Scientist: The target is a DUF2262 domain-containing protein from Bacillota, with this sequence: MNLRYVKGSYIDEIPVEGRPVLFVLEGLEEGRCKEAKTYSEAVWEWILSHRLRVMAHAPLLAKFKNERWRNDGEPEITADQIRAYLERINSVYVTYNGDFDVFFATNEIFGDYAIVITMSRDYQFKGLRLL

The starting binder is a nanobody, numbered sequentially along its chain: QVQLQESGGGLVQAGGSLRLSCAASGTILSDNLVGWYRQAPGKERELVASISSRGSTDYADSVKGRFTISRDNAKNTVYLQMNSLKPEDTAVYYCAVYVAPRRVKKTLNTYWGQGTQVTVSS

Where does it sit?

Colleague: Its framework meets target helix residues R53 and H57 and the strand around F125. CDR1 and CDR2 face the helix carrying K63, E67 and R68, while CDR3 follows strand residues G127 to L130. All structures and outcomes here are computed, with no experiment to confirm them.

Scientist: Up, down or flat: predicted binding after D58Y and K105S?

Colleague: Far down. Binder D58 in CDR2 forms a salt bridge with target K63, which tyrosine cannot make, while K105 in CDR3 only grazes target W69 and Y113. The variant cannot be placed reliably, so its contacts are unknown.

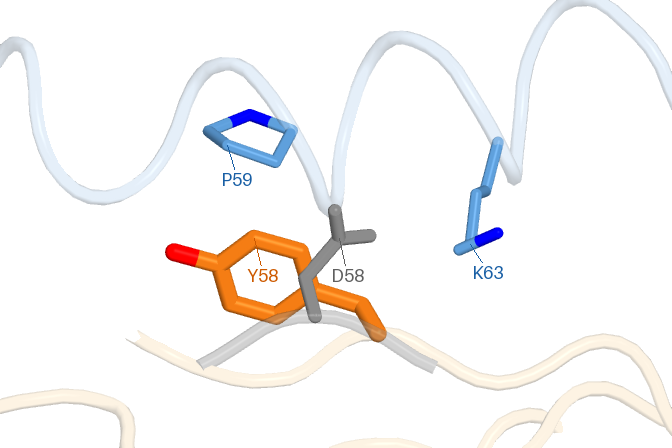
D58Y near target P59 and K63, with the old side chain gray, the new one orange and target residues blue. In every panel, a dashed line is a polar contact in that particular model; the text goes by what most predictions agree on, which may be fewer bonds.

Scientist: In which direction do S53D and K106L push binding?

Colleague: Steeply downward in the prediction, with no dependable pose. Binder S53 in CDR2 hydrogen-bonds to target E67, so aspartate there may be repelled. K106 in CDR3 rests against target Y113 and bonds to it through its backbone, so either mutation could be responsible.

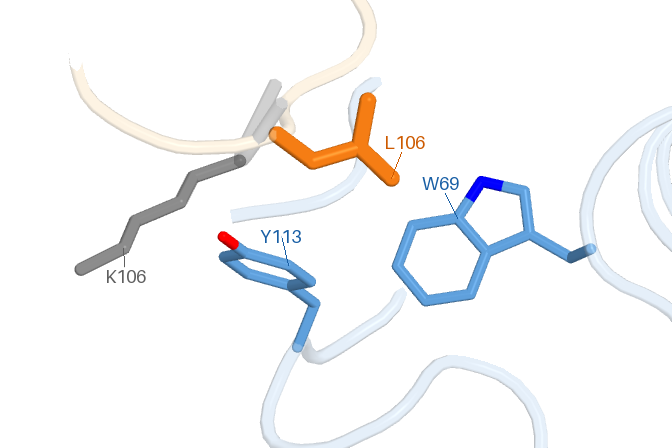
K106L beside target W69 and Y113.

Scientist: Should D31E with Y98F be considered a gain-of-binding variant?

Colleague: Yes, the predicted gain is large, making this the current lead. Binder residue 31 in CDR1 keeps its backbone hydrogen bond to target R68. In CDR3, F98 retains tyrosine's contact with target L128 and adds L60. Dropping the hydroxyl may suit those nonpolar leucines, though the trial isolates neither mutation.

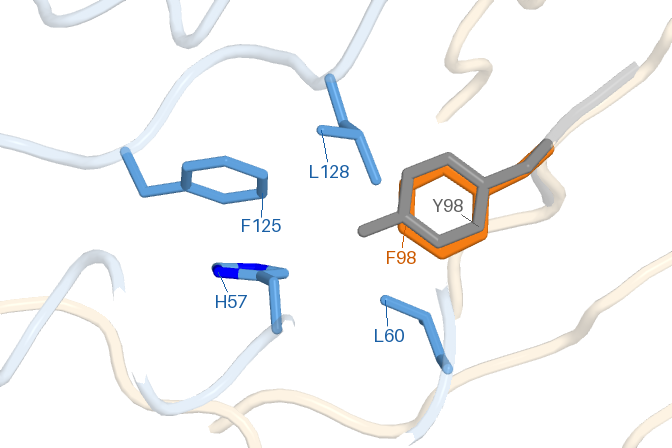
Y98F among target H57, L60, F125 and L128.

Scientist: Tell me if S52Q with T107S compromises binding.

Colleague: Yes, predicted binding is badly compromised, and the pose is uncertain. Binder S52 in CDR2 lies against target K63 and hydrogen-bonds to E67, where glutamine may be too long. T107 in CDR3 merely brushes target L130.

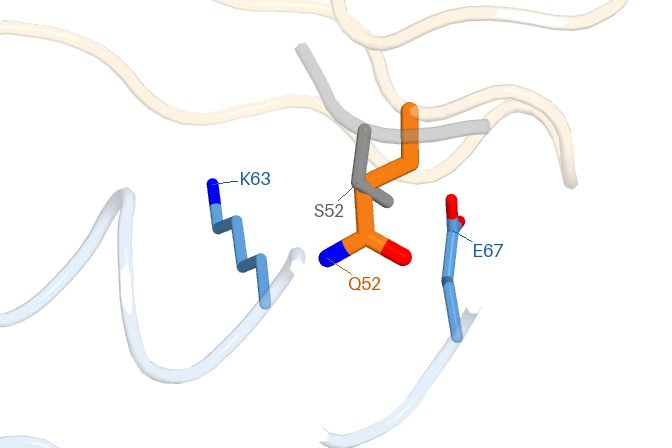
S52Q near target K63 and E67.

Scientist: Assume S50G and T107G are introduced. Is binding predicted to drop?

Colleague: No, it's predicted to rise, and both join the current lead. Binder residue 50 in CDR2 still skims target L60, and G107 lightly touches W69 and Y113 as well as L130. The glycines may let their neighbors resettle: binder L47, P101 and K105 gain contacts with target L60, R68 and W69, respectively. Losses include binder D58's salt bridge and F98's packing against L60, so neither looks essential.

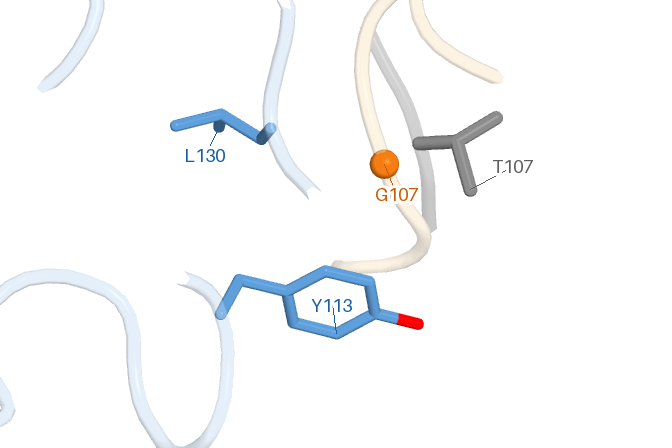
T107G beside target Y113 and L130.

Scientist: Is predicted binding up, down or flat after E31Q and K105F?

Colleague: Down. Binder Q31 keeps the backbone bond to target R68. K105 lies along target W69 and hydrogen-bonds to its backbone and to N71, whereas phenylalanine lacks a side-chain donor and hardly reaches W69. That may contribute, as may binder P101 losing its bond to R68.

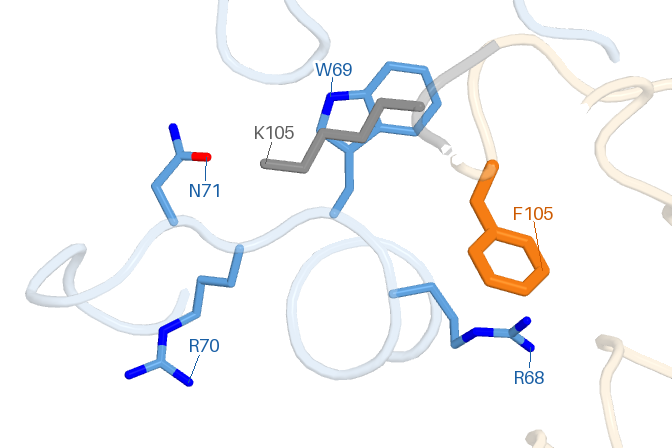
K105F near target R68, W69 and N71.

Scientist: Which way do S56N and L108S push predicted binding?

Colleague: Sharply downward. Binder N56 in CDR2 stays against target K63 and adds a hydrogen bond to E67. In CDR3, S108 keeps the backbone pairing with target L130 and bonds further to it, but loses leucine's packing against F64, R129 and L130. The new polar contacts may be poor compensation for that hydrophobic cover.

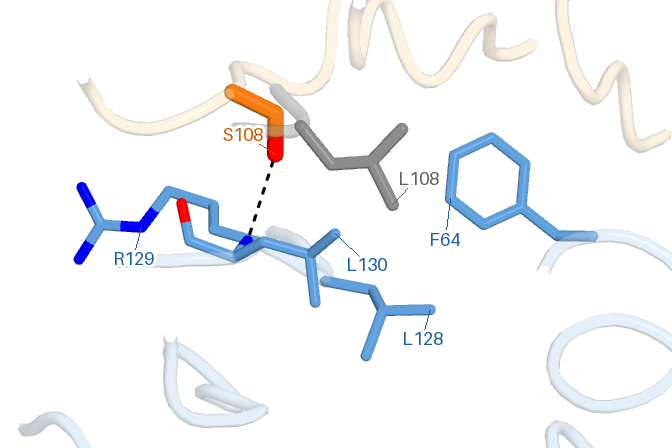
L108S among target F64, R129 and L130.

Scientist: Does S52T with P101N count as a gain-of-binding variant?

Colleague: No, it's predicted to lose binding. Binder T52 keeps serine's contacts and presses against target E67, but neighboring S53 loses its backbone bond there. In CDR3, N101 lacks proline's backbone bond to target R68, and A100's goes too. Either mutation may unsettle its loop.

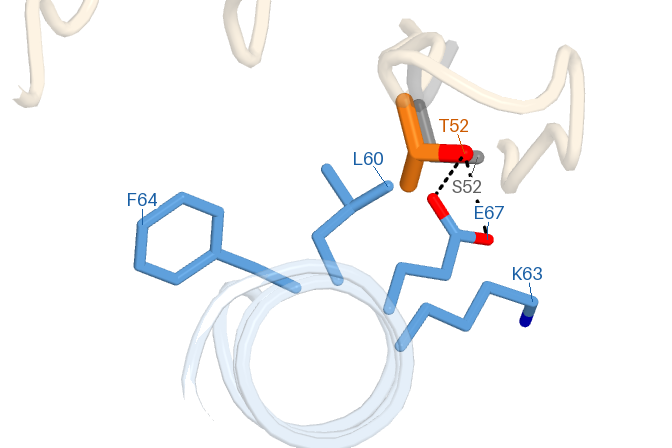
S52T near target K63, F64 and E67.

Scientist: Tell me whether I51G with G107D compromises binding.

Colleague: Yes, severely, in the prediction. Binder residue 51 in CDR2 grazes target L60 before and after, and D107 only brushes L130. However, binder L108 loses its backbone pairing with L130. Aspartate may distort CDR3, or removing isoleucine may loosen the nanobody's own fold.

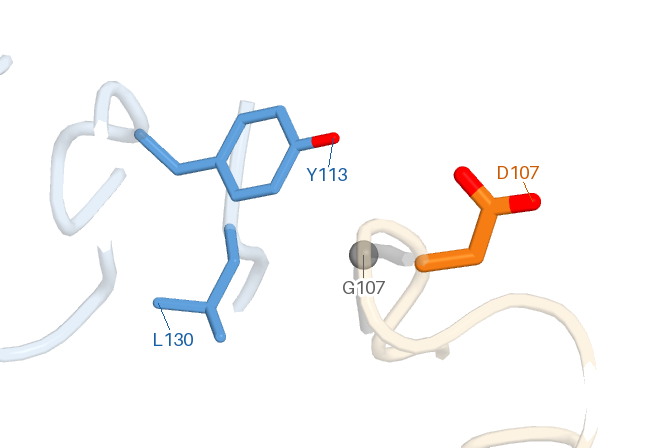
G107D beside target Y113 and L130.

Scientist: Suppose K105G and G107T go in. Is binding predicted to drop?

Colleague: Yes, it's predicted to drop. Binder G105 gives up lysine's hold on target W69 and N71. T107 settles against target Y113, but binder L108 again loses its backbone pairing, perhaps because threonine is less flexible than glycine.

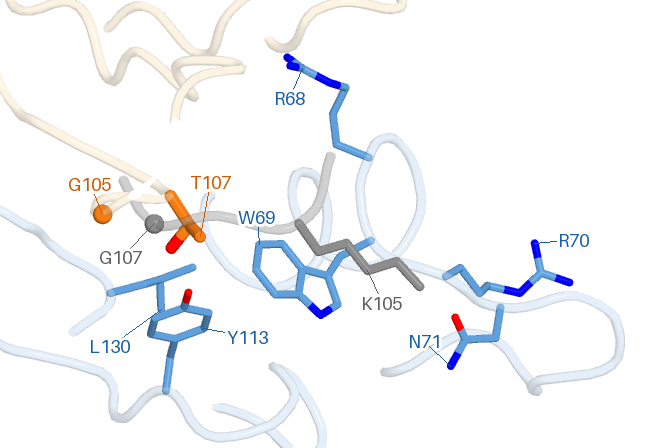
G107T and K105G near target W69, N71, Y113 and L130.

Scientist: After I51Y and K106W, is predicted binding up, down or flat?

Colleague: Far down, without a trustworthy pose. In the current lead, binder I51 scarcely meets target L60, and K106 only skims W69 and Y113. Those faint contacts don't explain the drop, though bulky rings may be hard to accommodate.

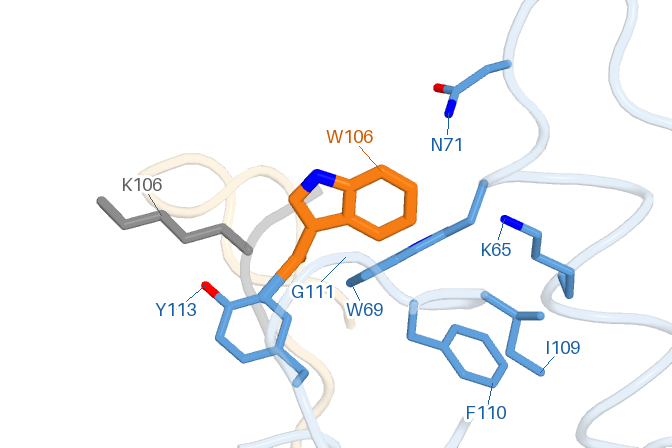
K106W near target W69, N71 and Y113.

Scientist: In which direction do G50R and L108V move predicted binding?

Colleague: Strongly downward, and the placement is unreliable. Arginine brings bulk and charge where binder G50 sits near nonpolar target L60. Valine may be too short to match L108's reach across target F64, R129 and L130. Their effects can't be separated.

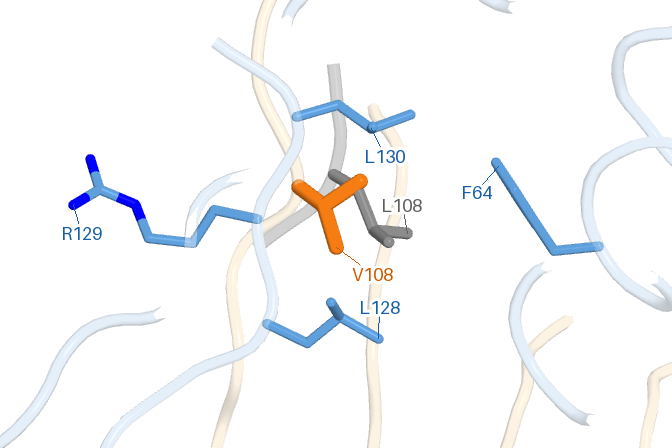
L108V, laid onto the earlier design's pose, near target F64, R129 and L130.

Scientist: Should P101D with N109D be considered a gain-of-binding variant?

Colleague: Yes, it's predicted to gain binding and becomes the current lead. Binder N109 in CDR3 only grazes target L128 and R129, while D109 forms a salt bridge with R129, a plausible contributor. D101 has no stable contact, giving up the bond to target R68, and binder R102 replaces K105 against target W69.

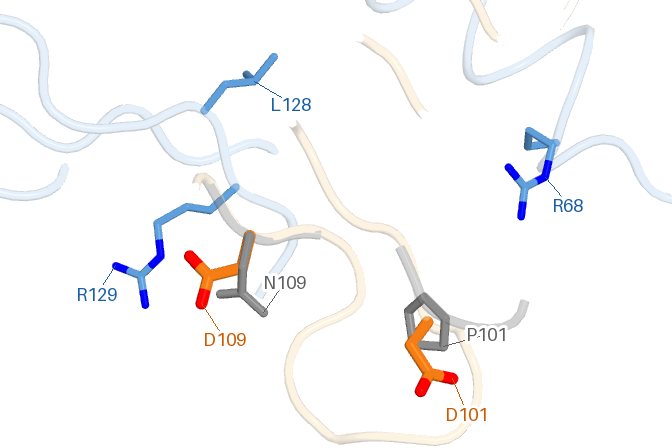
N109D and P101D with target R68, L128 and R129.

Scientist: Tell me if G107S with T110Y compromises binding.

Colleague: Yes, predicted binding suffers heavily, and no clear pose emerges. Binder G107 now pairs with target L130 backbone to backbone. T110 in CDR3 fits against target G127 and hydrogen-bonds to L128's backbone. Larger side chains at either position may obstruct this close approach.

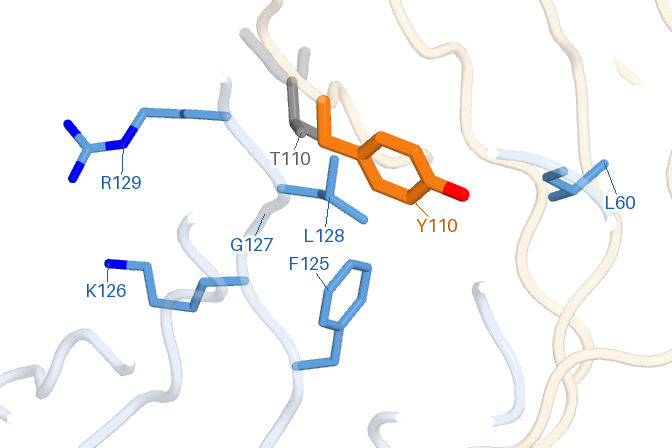
T110Y along target G127, L128 and R129.

Scientist: Assume E31D and R102P are introduced. Is binding expected to drop?

Colleague: No, it's expected to stay about level, so the current lead stands. Either acid at binder position 31 makes the backbone bond to target R68. In CDR3, P102 trades arginine's packing against target W69 for packing against R68, possibly an even exchange.

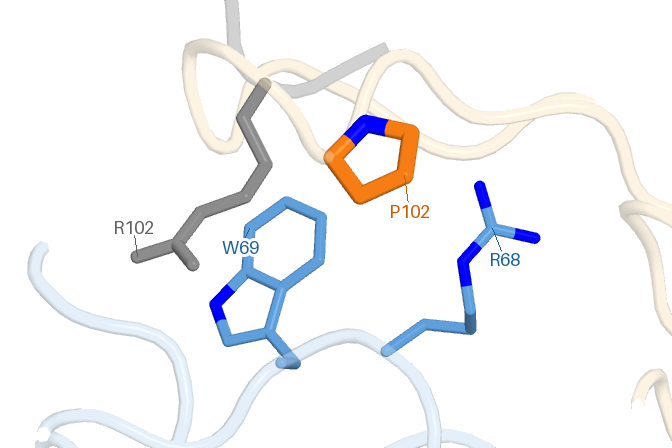
R102P near target R68 and W69, with the old binder laid onto the new pose.

Scientist: Up, down or flat: predicted binding after S56N and D109G?

Colleague: Far down. Binder N56 again keeps target K63 and adds a bond to E67, while G109 loses the R129 salt bridge and just brushes L128. The missing charge is a likely cause, but S56N has now accompanied two large drops.

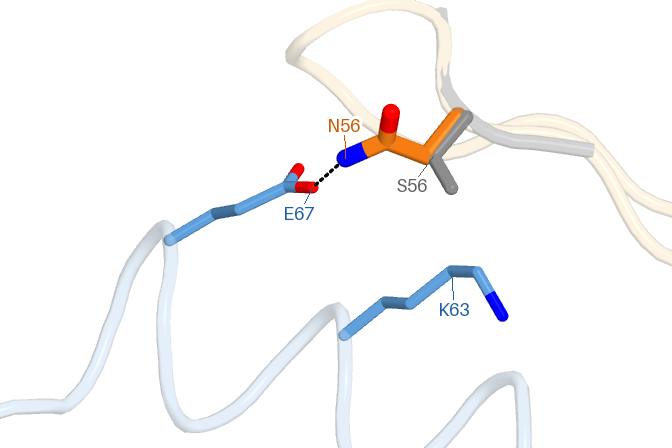
S56N beside target K63 and E67.

Scientist: Which way do D58N and D109Y push predicted binding?

Colleague: Steeply downward. Binder residue 58 rests on target P59 either way. Y109 trades the R129 salt bridge for a faint touch on target L128, and binder L108 loses its backbone pairing. This again suggests that aspartate suits position 109.

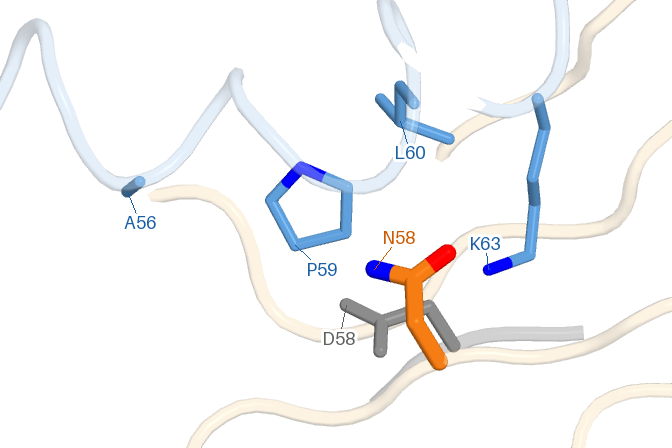
D58N near target P59, L60 and K63.

Scientist: Which design is best overall?

Colleague: The one carrying D31E, S50G, Y98F, P101D, T107G and N109D. It is predicted to bind far better than the start, with a confidently modelled interface: QVQLQESGGGLVQAGGSLRLSCAASGTILSENLVGWYRQAPGKERELVAGISSRGSTDYADSVKGRFTISRDNAKNTVYLQMNSLKPEDTAVYYCAVFVADRRVKKGLDTYWGQGTQVTVSS

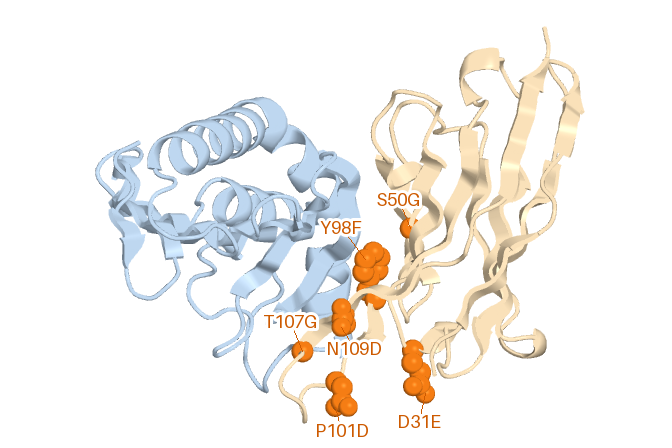
The final complex, with the target pale blue, the binder pale orange and side chains that differ from the start as orange spheres.

Scientist: What does this target want from a binder?

Colleague: The predictions favor a CDR3 lying close along target strand G127 to L130. On the binder, that means glycine at 107, leucine at 108 covering target F64, aspartate at 109 facing target R129, compact threonine at 110, and phenylalanine at 98 against target L128. They also favor small hydrogen-bonding serines at binder 52 and 53 for target E67, and glycine at 50. Binder Y37, E44 and W112 hold target H57, R53 and F125, respectively, but are never varied.

The predictions disfavor bulk at binder 50, 52 and 110, an acid facing target E67, shortening binder L108, and replacing I51 or D109. Because the mutations all come in pairs, each single-position preference remains an inference.